The target is a bacterial guanylate cyclase domain-containing protein.

Target sequence: MKHDHKRFVAHFDMLGMKQAVLRNADEAWKALCDINEARKRIYQISIDIIGRNQIVENRVRTFFFSDTVIIFTLSDEPEDLYAILILSSELFSNALHRCVPMRGGIAHGEFFFNLEESLFLGKPLVRAYQIGECAQWIGIVVDQFIAKMAGSYPIGQEIIQWDVPQKNNELKNEYVINWPWIFRNNFTVKPVSLVAFYKAFQLLFGPYDDLQESAKIKYKNTVNFINSILNNL

Starting binder sequence: MKLDIRIFNDPKALKKYIKEVLKTGEDTSLVQLRALIAMAKYYGKKDPEFKELAEKLEDLFDRKMKEKVRREENYRFFRQFM

Every structure and binding effect described here is predicted by computation, not measured.

## Mutant 1: R6H, R34Q

Binder R6 forms a salt bridge with target E79, while binder R34 pairs with target E90 and E158, hydrogen-bonds to S89 and touches I182. Replacing both is predicted to diminish binding sharply. No reliable complex emerges, probably because neither new side chain supplies arginine's charge and reach. The starting design remains the reference.

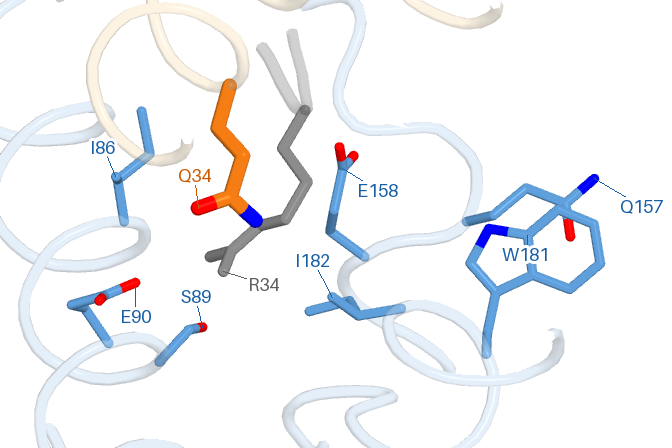
R34Q near target S89, E90 and E158, with the old side chain gray, the new one orange and target residues blue. Dashes in these pictures mark polar contacts in a single prediction; the text counts only contacts that most of the models share.

## Mutant 2: R34A, F81H

The binder's salt-bridging R34 changes again, now alongside F81, which lies against target F187 and A196. Computed binding goes far down, leaving the binder's placement uncertain. Both mutants lacking R34 fare alike, suggesting that its charge pairing matters, though neither isolates it.

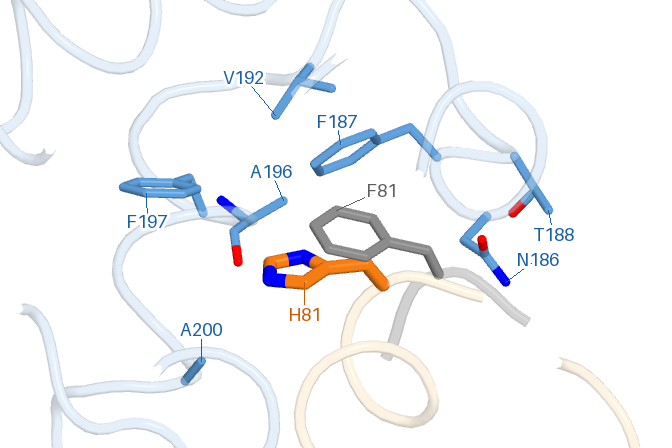
F81H beside target F187, T188 and A196.

## Mutant 3: Y42L, N74Y

Binder Y42 rests on target P154, and binder N74 on target R98. The modelled interaction is essentially unchanged, and neither substitution is kept. Leucine still covers P154 and the new tyrosine meets target H97, so one set of contacts seems to stand in for another.

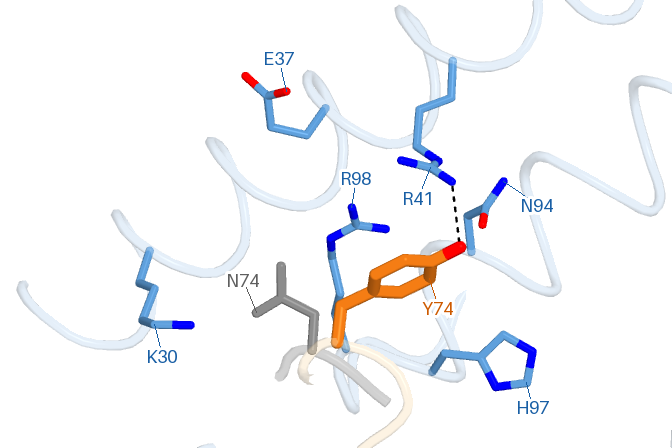
N74Y near target H97 and R98.

## Mutant 4: F8Y, F81Y

Two binder rings gain a hydroxyl: F8, against target Y82 and P154, and F81, against target F187 and A196. This mutant is a better predicted binder and becomes the reference. The tyrosines retain the P154 and F187 contacts respectively, and binder F61 reaches target W181. These small differences do not clearly explain the gain.

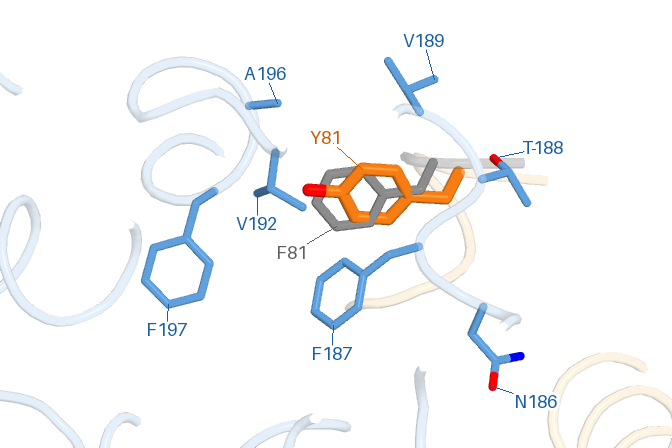
F81Y with target F187, T188 and A196.

## Mutant 5: Y42I, F77Y

Binder Y42 touches target P154, while binder F77 fills a largely hydrophobic pocket of target L96, H97, C99, F187, F197, A200 and F201. The pair is computed to be highly unfavorable. No dependable binding arrangement results. Burying a hydroxyl in that pocket may be costly, although the isoleucine could contribute.

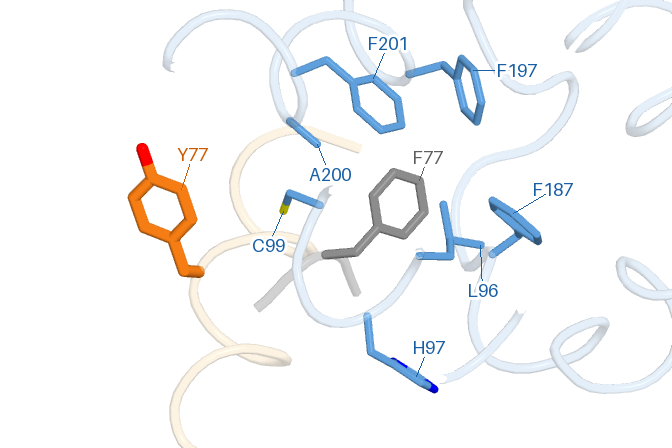
F77Y overlaid on the reference pose, among target L96, H97, F197 and F201.

## Mutant 6: F77K

Only the binder's pocket-filling phenylalanine changes. The modelled interaction gets much weaker, and the binder cannot be placed with confidence. A flexible, charged lysine is presumably a poor replacement for a ring surrounded by nonpolar side chains.

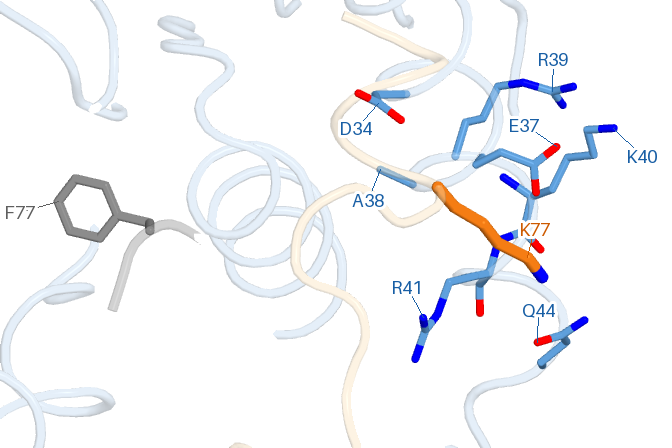
F77K overlaid on the reference pose, with target E37, A38 and R41.

## Mutant 7: I37F, K41L

In the binder's third helix, I37 leans on target W181, and K41 only grazes target Q157 and W181. Computed binding holds level, so the reference stands. Phenylalanine keeps the W181 contact and leucine remains peripheral, suggesting that extra hydrophobic surface finds little to cover here.

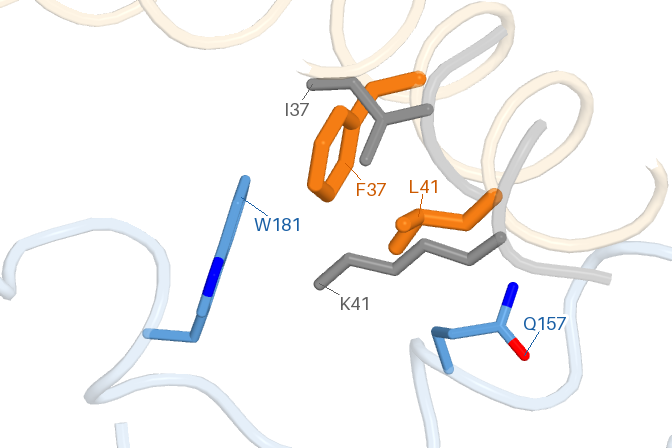
I37F and K41L beside target Q157 and W181.

## Mutant 8: L3V, Q80Y

Binder L3 contacts target I49, and binder Q80 hydrogen-bonds to the backbone of target A196. The result is a poorer predicted binder. The shorter valine scarcely reaches I49, and tyrosine trades the hydrogen bond for contact with target C99 and A200. Binder Y81 also loses its backbone bond to target T188. Together these losses may outweigh the new packing.

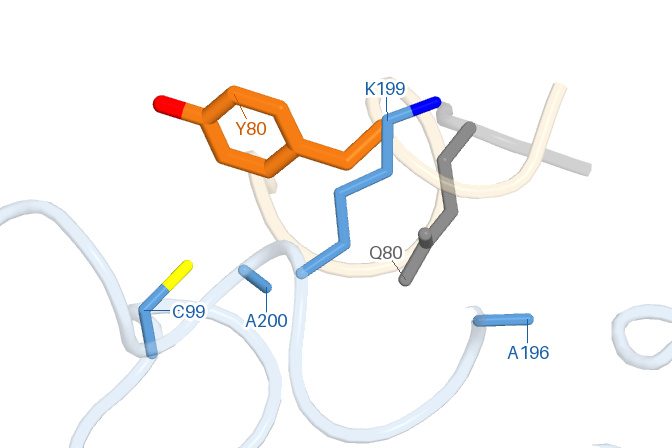
Q80Y near target C99, A196 and A200.

## Mutant 9: I5K, F77R

Binder I5 lies against target I50 and E79, and binder F77 occupies the hydrophobic pocket. These substitutions are predicted to diminish binding. The binder shifts, with lysine only brushing E79 and arginine sitting outside the pocket, near the like-charged target K30. Charge appears to compensate poorly for lost nonpolar contact.

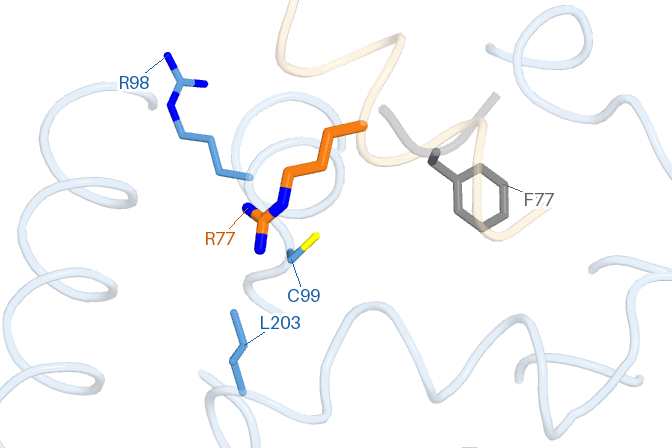
F77R near target R98, C99 and L203, with the old binder overlaid on the new pose.

## Mutant 10: N74L, F77L

Leucine replaces both binder N74, which now skims target H97 and R98, and the pocket-bound F77. Computed binding drops steeply. Binder L74 meets H97, but L77 retains only target L96 and F201. The pocket may need aromatic bulk as well as hydrophobicity, though losing N74 could also matter.

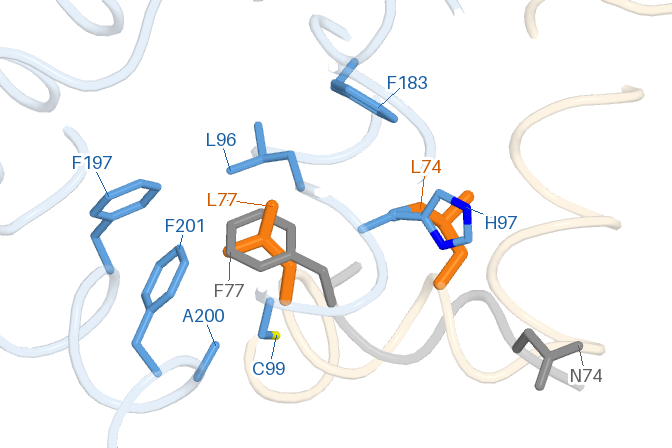
N74L and F77L with target L96, H97 and F201.

## Mutant 11: M39L, E58P

Binder M39 touches target P154, while binder E58 rests on target W181 and forms a salt bridge with R184. This is a far poorer predicted binder, with no trustworthy placement. Proline is the likelier cause, since it removes the charge and can distort the fourth helix, but its effect is not isolated.

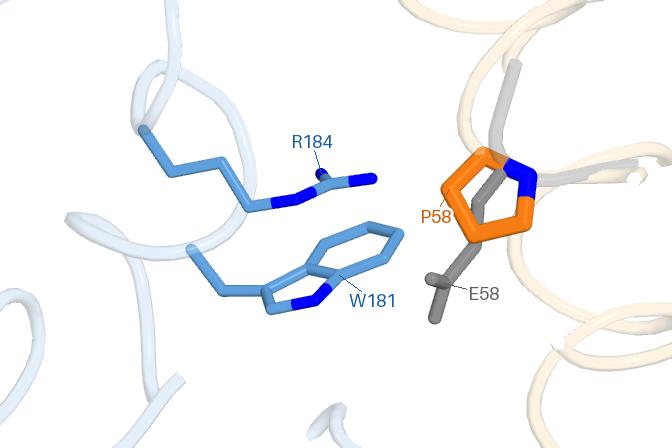
E58P overlaid on the reference pose, beside target W181 and R184.

## Mutant 12: Y81A

In the binder's tail, Y81 covers target F187 and bonds through its backbone to target T188. Truncating it is computed to be roughly neutral, and tyrosine stays. Alanine makes only glancing contact with target A196, F197 and A200, so the ring seems dispensable, perhaps offset by contacts gained elsewhere.

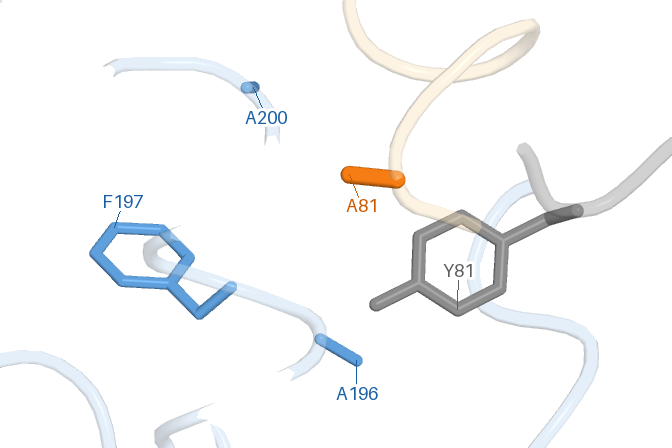
Y81A near target A196, F197 and A200, with the old binder overlaid on the new pose.

## Mutant 13: R79F, M82L

Neither binder R79 nor M82 contacts the target consistently. The two substitutions are predicted to boost binding, and both carry forward. Binder F79 settles against target F183, N186 and F187, while binder L82 meets target F187 and A196 and makes a backbone hydrogen bond to T188. Broader coverage of this aromatic-rich surface plausibly explains their joint benefit.

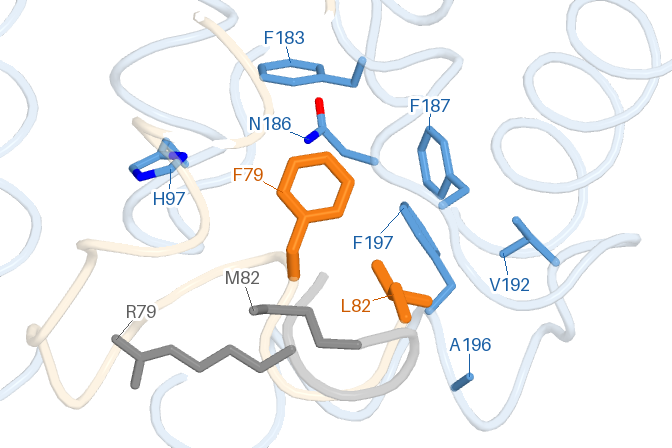
R79F and M82L near target F183, F187 and A196, with the old binder overlaid on the new pose.

## Mutant 14: A38S

Binder A38, in the third helix, faces I155 in a target loop. With serine the modelled interaction gets stronger, giving a new reference. Serine contacts target Q157 instead, and binder Y75 picks up target H97 and F183. A small polar group may suit this loop, although it forms no hydrogen bond to the target in this model.

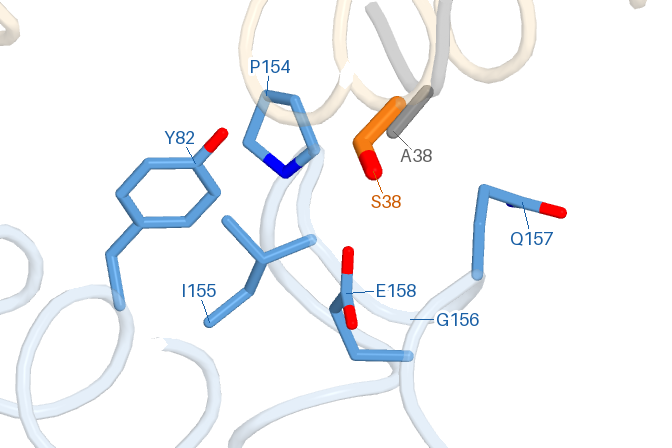
A38S beside target I155, G156 and Q157.

## Mutant 15: N74A

Binder N74 has only marginal contact with target H97 and R98. Alanine is computed to be strongly unfavorable. It grazes the same residues, so local contacts do not explain the result. Binder F77 loses target A200 and binder V69 loses target N186, hinting at an indirect effect on positioning.

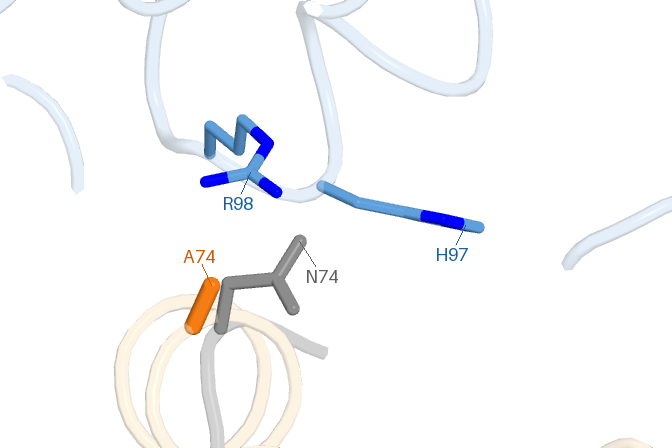
N74A next to target H97 and R98.

## Mutant 16: I5L, Y42G

Binder I5 now touches target E79 and Y82, and binder Y42 lies on target Y153 and P154. Computed binding goes up, and the reference takes both substitutions. Leucine turns to target I50, glycine makes little contact, and binder S38 gains hydrogen bonds to the backbone of target G156. Removing the ring may let that loop settle closer, though leucine could equally contribute.

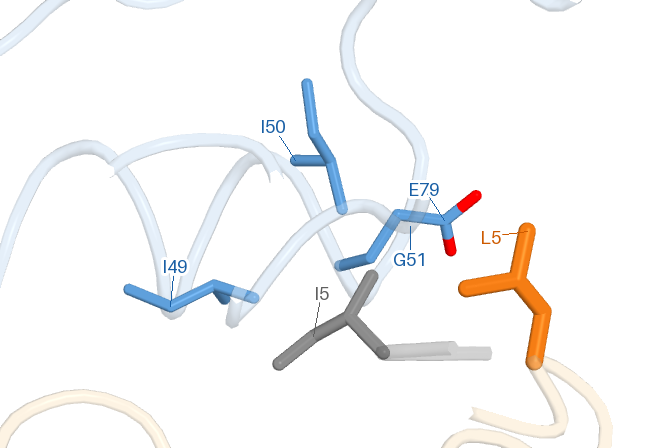
I5L near target I50 and E79, with the old binder overlaid on the new pose.

## Mutant 17: F78T

In the current reference, binder F78 occupies the pocket earlier held by F77, contacting target L96, H97, F197, A200 and F201. Threonine is predicted to diminish binding greatly. It makes no lasting target contact, and the binder's fourth helix loses packing too. This small polar residue probably leaves the pocket unfilled.

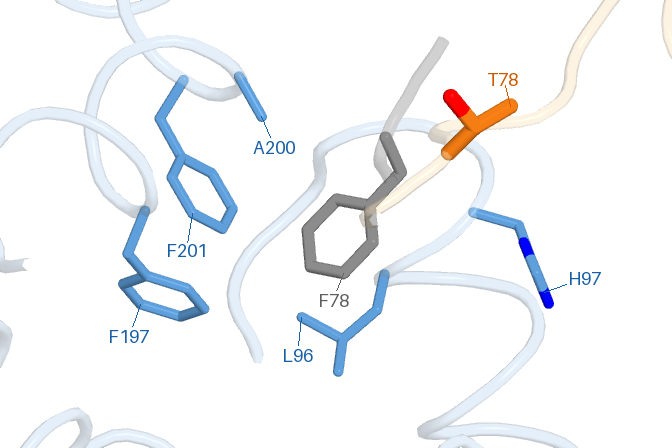
F78T with target L96, H97, F197, A200 and F201.

## Mutant 18: L3R, L5D

Binder L3 lightly brushes target D48 through G51, and binder L5 rests on target I50. The modelled interaction gets weaker, so neither change is kept. Arginine hydrogen-bonds to the I50 backbone, but aspartate disengages, consistent with position 5 preferring a nonpolar side chain.

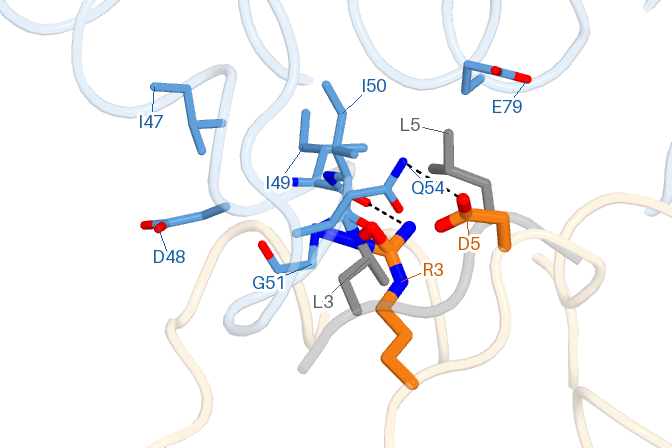
L3R and L5D near target I49, I50 and E79.

## Final design

The best design is mutant 16, a far better predicted binder than the start. It carries I5L, F8Y, A38S, Y42G, R79F, F81Y and M82L, and its interface is modelled with confidence.

Final sequence: MKLDLRIYNDPKALKKYIKEVLKTGEDTSLVQLRALISMAKGYGKKDPEFKELAEKLEDLFDRKMKEKVRREENYRFFFQYL

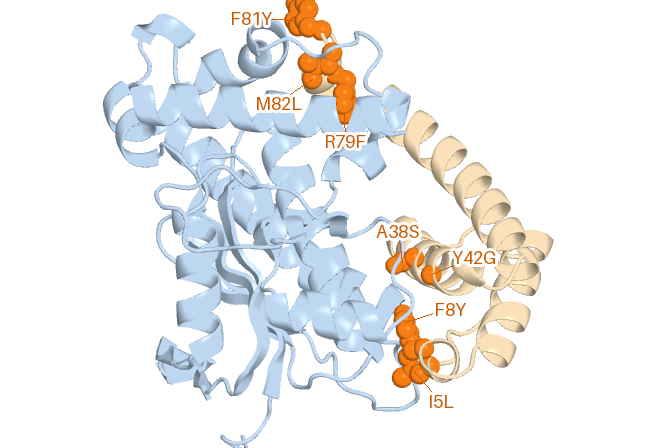
The final complex, with the target pale blue, the binder pale orange and side chains differing from the start as orange spheres.

## What the target wants

The predictions favor a hydrophobic binder C-terminus: phenylalanine at 78 in the pocket around target L96, F197 and F201, with binder F77 alongside and F79 and L82 covering target F187. Binder position 81 tolerated alanine in an earlier reference, whereas N74 is best retained.

In the binder's third helix, they favor arginine at 34 facing target E90 and E158, and serine at 38 beside the target loop around G156. Position 42 needs no bulk. The fourth helix adds binder F61 and M65 against target I182 and F183, and near the N-terminus a nonpolar residue at 5 suits target I50.

The predictions disfavor charged, polar or smaller replacements for the pocket phenylalanine. On the less certain evidence of paired substitutions, they also argue against removing binder R34, placing charge at position 5 or putting proline in the fourth helix.